Shaping a minibinder for Pseudomonas aeruginosa YbeY

How does a small protein hold on to a surface where oily side chains sit right beside acidic ones? It has to cover the nonpolar patches without taking water away from carboxylates that get nothing in return. That is the problem posed by our site on the endoribonuclease YbeY from Pseudomonas aeruginosa, where several strands meet a stretch rich in aspartate and leucine. All structures and outcomes here are computed predictions, and experiments might show something different.

Here is the target: MPLELDLQVASAAPDLPSEAQFRAWCELALRQRPESELTIRLVDEAEGLELNSTYRHKDYATNVLSFPADVPDELLDIPLLGDLVICAPVVAREALEQRKPLQAHWAHLVIHGCLHLLGYDHIDDAEAEEMETLERELLAELGHPDPYACDDEEPPSKEK

And here is our starting binder, 63 residues long: RPRVERDPEAERIYAALVAIAREMVEEVERSGASREEKRRLRRRIARALFHAYLEYDLLPVYV

Predicted starting complex, target first:
């Protein structure tokens, strides 16, 4: 399945995944979709805070923000899924705090964001179970451990 | 599937933006442009609509 990925690197953080890695993770999450378009923007904490404050009214930078495009299908030639904004310093800090391989945490957050763009959510327990089960399966295909096996209270976020 | 709560004014803006984008797509399709140029212009219109949604705070955002 062809993917039109626009990767915007607006972060100075070290050890960022390669574009090939981002593409592989997105293609896995989107494997059952026809051709799709997606933007991933990597940011530092200042921009991450600004965006989370503007769109979610929170006074901190979060790890990933998912913006579904919601463009009517009849206007599309190629489905425009939306944008992911990922705050690289937050990802790195969380991987250290949760004792996760940095690569596994990146993969999880990219897949998590893509699932939101596909309409998955975790507002109630049934939706959360469905989404988390799929995340575990996809990460296992990549050879990564269950991201929900640690004692963290929340995966990326349950807000709203 | 996001939960979207828009007041009546926001809903009118959303509908107006979609209507404008739809008219622009129709003009592109009526043009004498090549098939490839029509595809390019439709993608630009879709992206413009998406960015307008963000500017007017019409879409939910997820974490």
């Amino acid at each position: 399945m062809p993917l039109e990925l626009d990767l915007q690197v607006a972060s100075a953080a070290p050890d960022l995944p390669s574009e090939a890695q981002f593409r592989a993770w997105c293609e896995l999450a989107l494997r059952q979709r026809p051709e799709s378009e997606l933007t991933i923007r990597l940011v530092d904490e200042a921009e991450g805070l600004e965006l989370n404050s503007t769109y979610r009214h929170k006074d901190y930078a979060t790890n990933v923000l998912s913006f579904p495009a919601d463009v009517p299908d009849e206007l599309l030639d190629i489905p425009l899924l939306g944008d992911l904004v990922i705050c690289a310093p937050v990802v790195a800090r969380e991987a250290l705090e949760q004792r996760k391989p940095l690569q596994a945490h990146w993969a999880h957050l990219v897949i998590h964001g893509c699932l939101h763009l596909l309409g998955y959510d975790h507002i109630d327990d049934a939706e959360a179970e469905e989404m988390e089960t799929l995340e575990r399966e996809l990460l296992a295909e990549l050879g990564h451990p269950d991201p929900y096996a640690c004692d963290d209270e929340e995966p990326p976020s349950k807000e709203k | 599937r996001p939960r979207v709560e828009r007041d009546p004014e926001a809903e009118r803006i959303y509908a107006a933006l979609v209507a404008i984008a739809r008219e622009m797509v129709e003009e592109v399709e009526r043009s004498g442009a090549s098939r490839e140029e029509k595809r390019r212009l439709r993608r630009r219109i879709a992206r413009a609509l998406f960015h307008a949604y963000l500017e007017y705070d019409l879409l939910p955002v997820y974490v």

The binder's first helix lies along the target stretch from D70 to L75. Its second helix sets L49, F50, Y53 and L54 against a patch that includes target F67, A69 and V71, while nearby arginines reach target E37 and D77. Its tail pairs backbone to backbone with target S66 and ends among the target's histidines. Each trial alters the best design so far, which we call the current lead.

We begin with P2R, which seems to leave predicted affinity intact. Neither proline nor arginine finds a lasting partner from this spot in the binder's N-terminal loop. The neighbouring R1 picks up contacts with target G119, Y120 and E130, to no evident benefit, so the starting design remains the current lead.

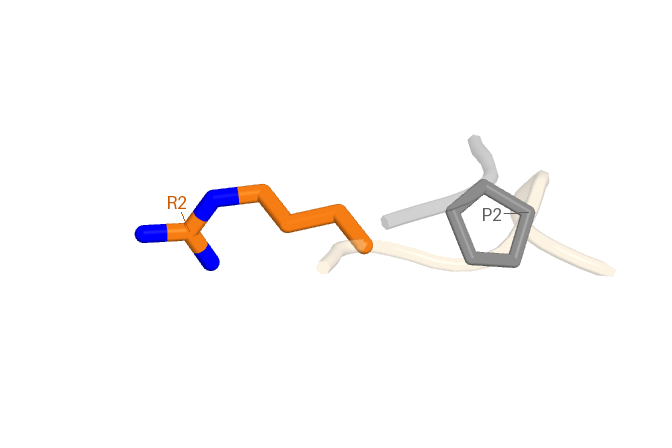
P2R is shown with the old binder laid onto the new pose, the old side chain gray and the new one orange; target residues, blue in close-ups, are too distant to appear here. The close-ups each come from a single predicted structure, whose polar contacts are dashed; the text counts only contacts that most of the models share.

Introduce A46G, in the second helix, and what you get is an improvement in predicted binding. Alanine only grazes target V71, L76 and L80, and glycine does the same, while binder V18 and R43 lose their packing against target P72 and I78, respectively. These contacts don't explain the gain, though removing a methyl group may let the helix settle differently. We carry A46G forward.

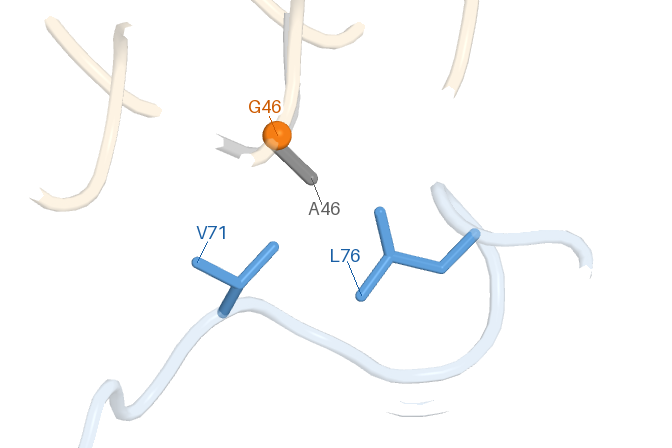
A46G is shown with target V71 and L76.

If we introduce Y53H/P60N, what we see is far looser binding in the model. Binder Y53 rests against target A69, D70 and V71 and hydrogen bonds to the D70 backbone, whereas histidine only brushes A69 and D70. Binder Y14 also loses its hydrogen bond to D70, and tail position 60 stays at the margin. The smaller, more polar ring probably covers this loop poorly, but we cannot separate the two replacements. Neither is kept.

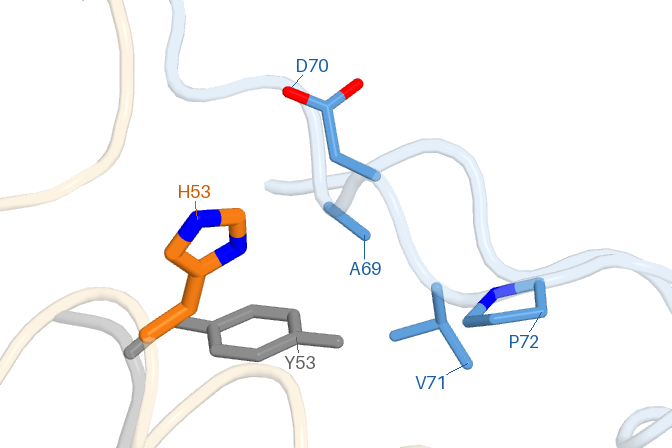
Y53H is shown with target A69, D70, V71 and P72.

Incorporating P2R/P60G is predicted to reduce affinity. The new R2 leans on target I123, and G60, like the proline, makes only glancing contact. Around it, however, binder L59 comes away from target A69 and D70, and binder Y62 from target D121. Those losses may be what costs this particular design, and the current lead stands.

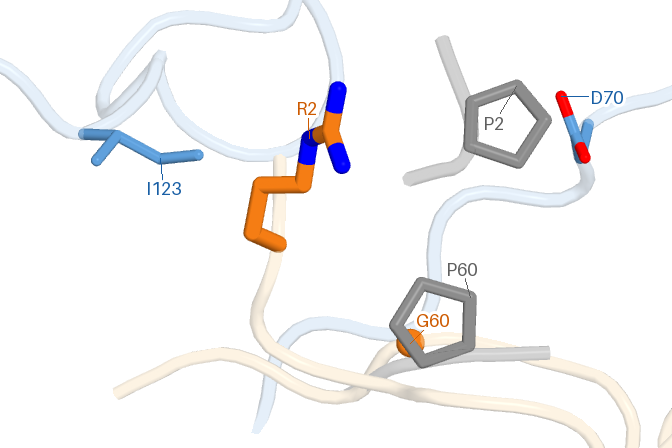
P60G and P2R are shown with target D70 and I123.

Our calculations indicate that P2R/E11Q/Y53F/P60G is roughly neutral toward complex formation. Binder R2 forms a salt bridge with target D70, while position 11, in the first helix, has no stable contact before or after. F53 keeps the packing on target V71 but gives up A69 and D70, and binder Y14 shifts its hydrogen bond from the D70 side chain to its backbone. Set beside the previous trial, this suggests that E11Q, Y53F or both offset the loss. We keep none of the four.

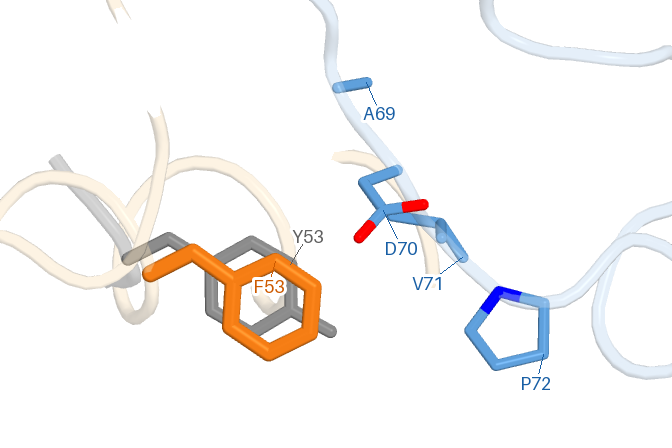
Y53F is shown with target A69, D70, V71 and P72.

R42K/R43S, in the second helix, seems to diminish predicted affinity. Binder R42 donates hydrogen bonds to the backbone of target E74, L75 and L76; lysine instead pairs with target D77, which binder R39 relinquishes. At position 43, serine retains a hydrogen bond to target E37 but loses arginine's salt bridge and packing. Removing a positive charge beside that acid is a plausible cost, though either replacement could contribute. We leave both behind.

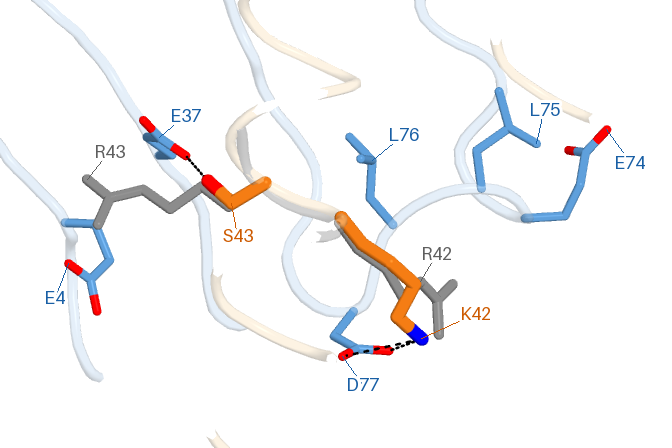
R42K and R43S are shown with target E37, E74, L75, L76 and D77.

Introduce P2R alone, now alongside A46G, and what you get is no real shift in computed binding. Where proline has no lasting partner, arginine makes salt bridges with target D121 and E127. Ion pairs from a mobile terminus may barely repay the cost of ordering it and shedding water. The current lead is unchanged.

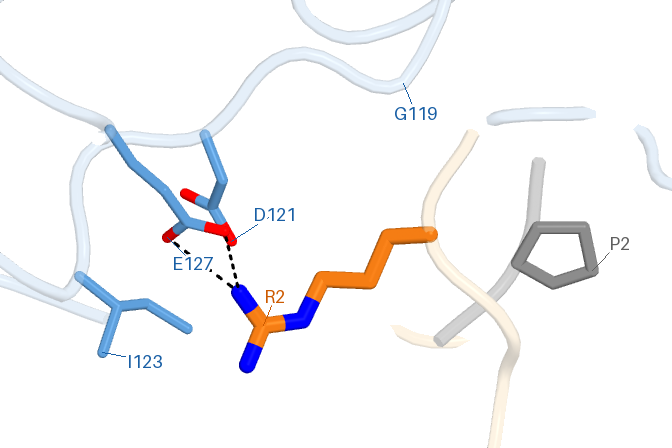
P2R is shown with target G119, D121, I123 and E127, the old binder laid onto the new pose.

If we introduce Y14R, in the first helix, what we see is looser predicted binding. The hydrogen bond to target D70 becomes a salt bridge, but binder Y53 loses its packing on target A69. Matching the charge is apparently not enough, and the tyrosine ring may help organize this part of the interface. Y14 stays.

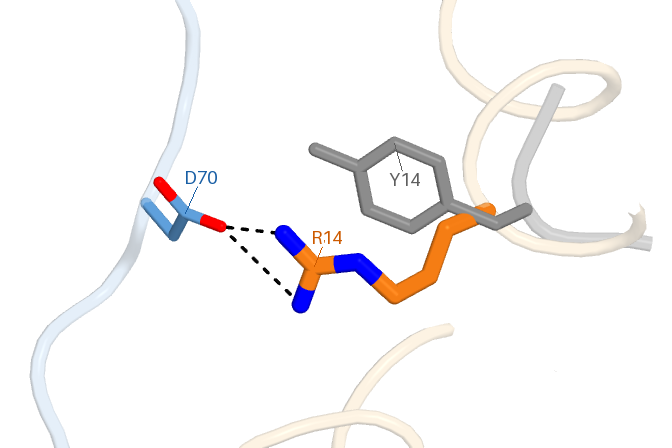
Y14R is shown with target D70.

Incorporating E23A/R42K/Y53F/D57G is predicted to boost affinity. As before, K42 trades backbone hydrogen bonds for a salt bridge to target D77, and F53 rests on target V71. Position 23 in the first helix has no stable contact either way, and loop position 57 gives up a faint touch on target Y55. Meanwhile target D70 loses binder L59 but gains a salt bridge from binder R6, plus packing and a hydrogen bond to its backbone from binder Y14. That rearrangement may outweigh the lost contacts of binder V25 and R39, but no single replacement can claim the credit. All four enter the current lead.

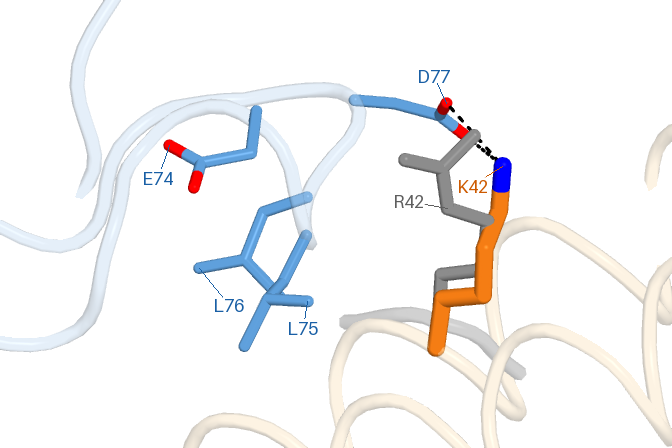
R42K is shown with target E74, L75, L76 and D77.

Our calculations indicate that R47H/F53W strongly disfavors complex formation. Binder R47 reaches from the second helix to the target's strands, pairing with E37 and D83 and hydrogen bonding to T39. Histidine, shorter and mostly neutral, contacts E37 and L80 without either salt bridge. Tryptophan at 53 leaves target V71 for A69 and D70, while binder R6 and Y14 lose contacts with D70. Lost charge pairing and an oversized ring are both plausible causes, and the pair is dropped.

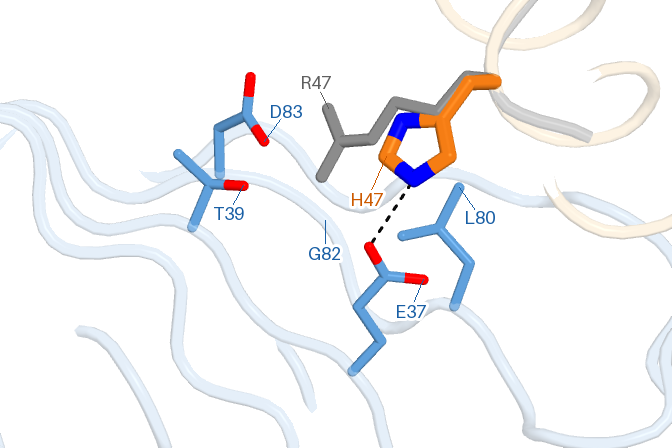
R47H is shown with target E37, T39, L80, G82 and D83.

P2R, tried on the current lead, seems to leave modelled affinity about where it is. Unlike proline, R2 packs and pairs with target D121, and binder R1 reaches target E130. But R2 also comes near the positive target K160, which may offset the attraction. We do not adopt it.

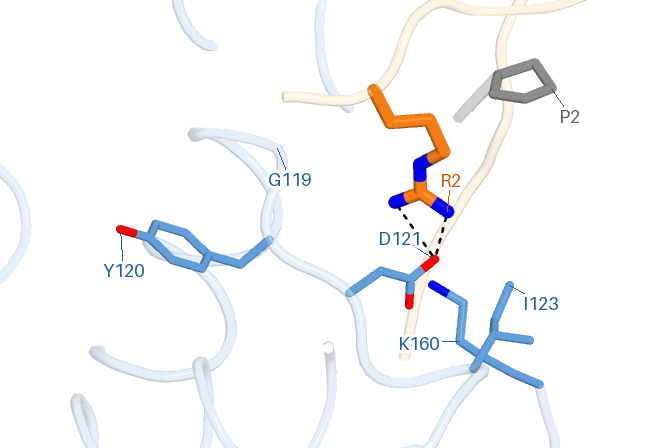
P2R is shown with target G119, Y120, D121, I123 and K160, the old binder laid onto the new pose.

Introduce Y62N, in the tail, and what you get is essentially no shift in predicted binding. Asparagine loses the ring's packing on target P68 and D121, yet preserves the contact with H116 and the backbone hydrogen bond to S66. The main chain may therefore matter more here than the ring. The current lead keeps its tyrosine.

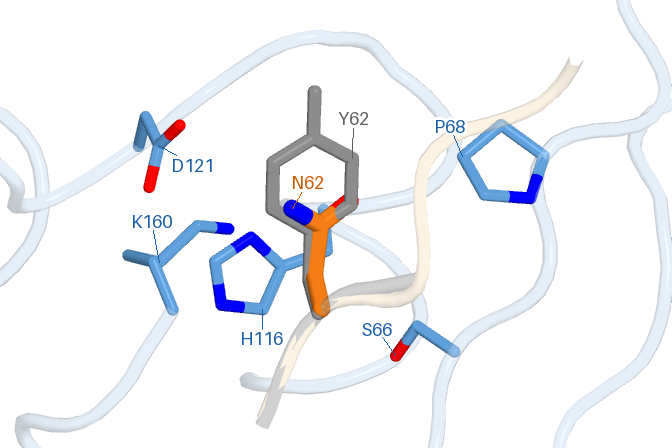
Y62N is shown with target S66, P68, H116 and D121.

If we introduce P2R/R3E/E5N/Y14R, what we see is looser binding in the prediction. In the previously unengaged N-terminal positions, R2 pairs with target D70 and E3 with target K160, while N5 stays free. R14 keeps only the hydrogen bond to the D70 backbone, and binder R6, V18 and F53 lose their holds on target D70, P72 and V71, respectively. This echoes the result for Y14R alone, although the other replacements may share the blame. None is retained.

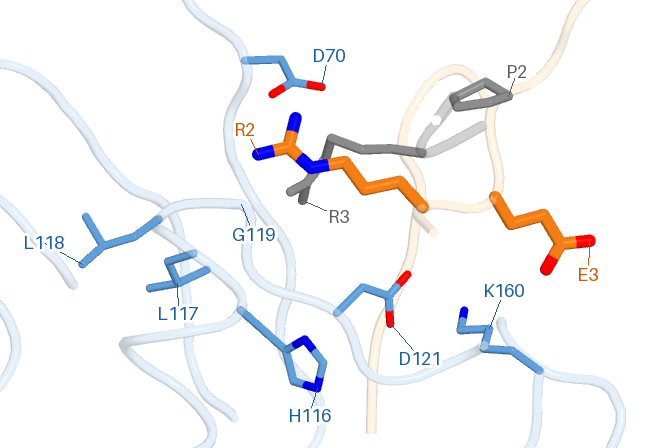
P2R and R3E are shown with target D70, D121 and K160, the old binder laid onto the new pose.

Incorporating I13V is not expected to alter affinity appreciably. Neither side chain at this first-helix position engages the target steadily, so trimming a carbon plausibly matters little, despite some shifts in packing elsewhere. We stay with isoleucine.

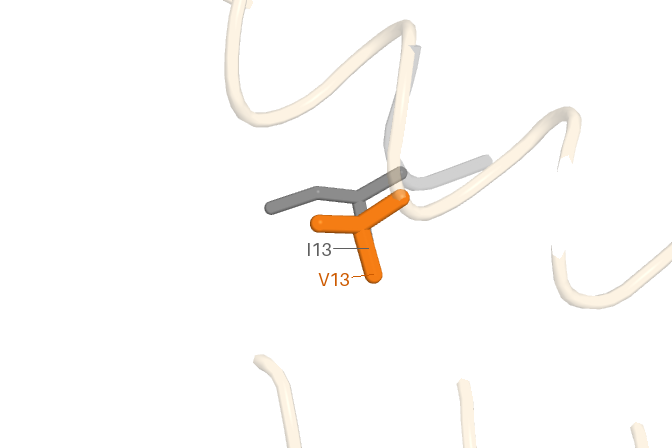
I13V is shown, with no target residue near enough to be drawn.

Our calculations indicate that P2R/P60G, made on the current lead, favors complex formation. Where proline has no regular contact, R2 hydrogen bonds to the backbone of target Y120 and both packs and pairs with D121. G60 skims target S66, F67 and P68 just as proline does. Binder F53 gains packing on target D70, while binder Y14 loses its hydrogen bond to that side chain. Since P2R alone is neutral on this same design, the gain appears to need G60, perhaps because a more flexible tail suits the rearranged interface. The same pair hurts on the earlier lead, so context matters. We keep both.

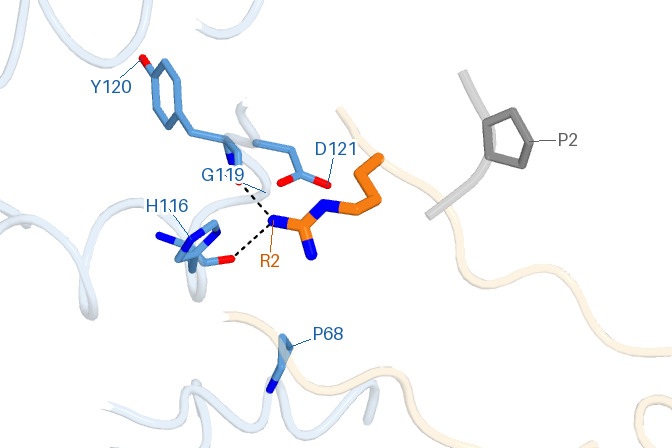
P2R is shown with target P68, H116, G119, Y120 and D121, the old binder laid onto the new pose.

That gives us the best design overall, P2R/E23A/R42K/A46G/Y53F/D57G/P60G, which has a confidently modelled interface and is predicted to bind far better than the start.

Its sequence is: RRRVERDPEAERIYAALVAIARAMVEEVERSGASREEKRRLKRRIGRALFHAFLEYGLLGVYV

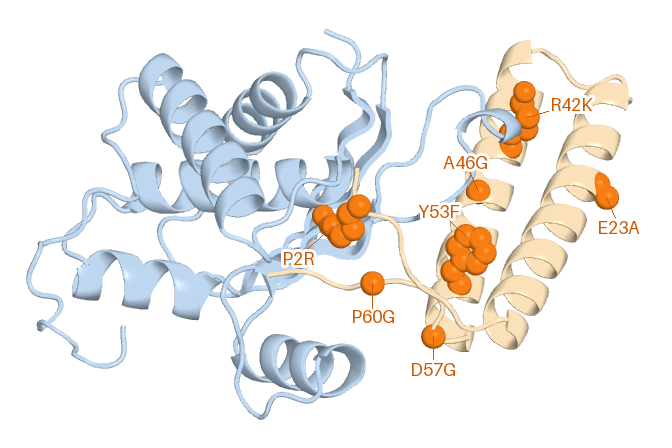
The whole final complex is shown with the target pale blue, the binder pale orange and the side chains that differ from the start as orange spheres.

So what does this target want? The predictions favor a nonpolar core, with binder L49 and F53 on target V71, and binder F50, L54 and V61 around target F67. Of these only position 53 is varied: it accommodates phenylalanine or tyrosine, while designs with histidine or tryptophan, each bearing a second replacement, fare much worse. Nearby, glycine is preferred to alanine at 46, and tyrosine to arginine at 14.

Around that core, the predictions favor positive side chains facing the target's acids: binder R6 at D70, R22 at E74, K42 at D77, R43 at E37 and R47 at D83. Designs that shorten and neutralize 43 or 47 lose ground. The tail holds target S66 and the histidines through the backbone of binder residues 62 and 63, and R2 with G60 helps only in a suitable background. The predictions argue against adding charge merely because an acid is near, above all when it costs the aromatic ring beside target D70.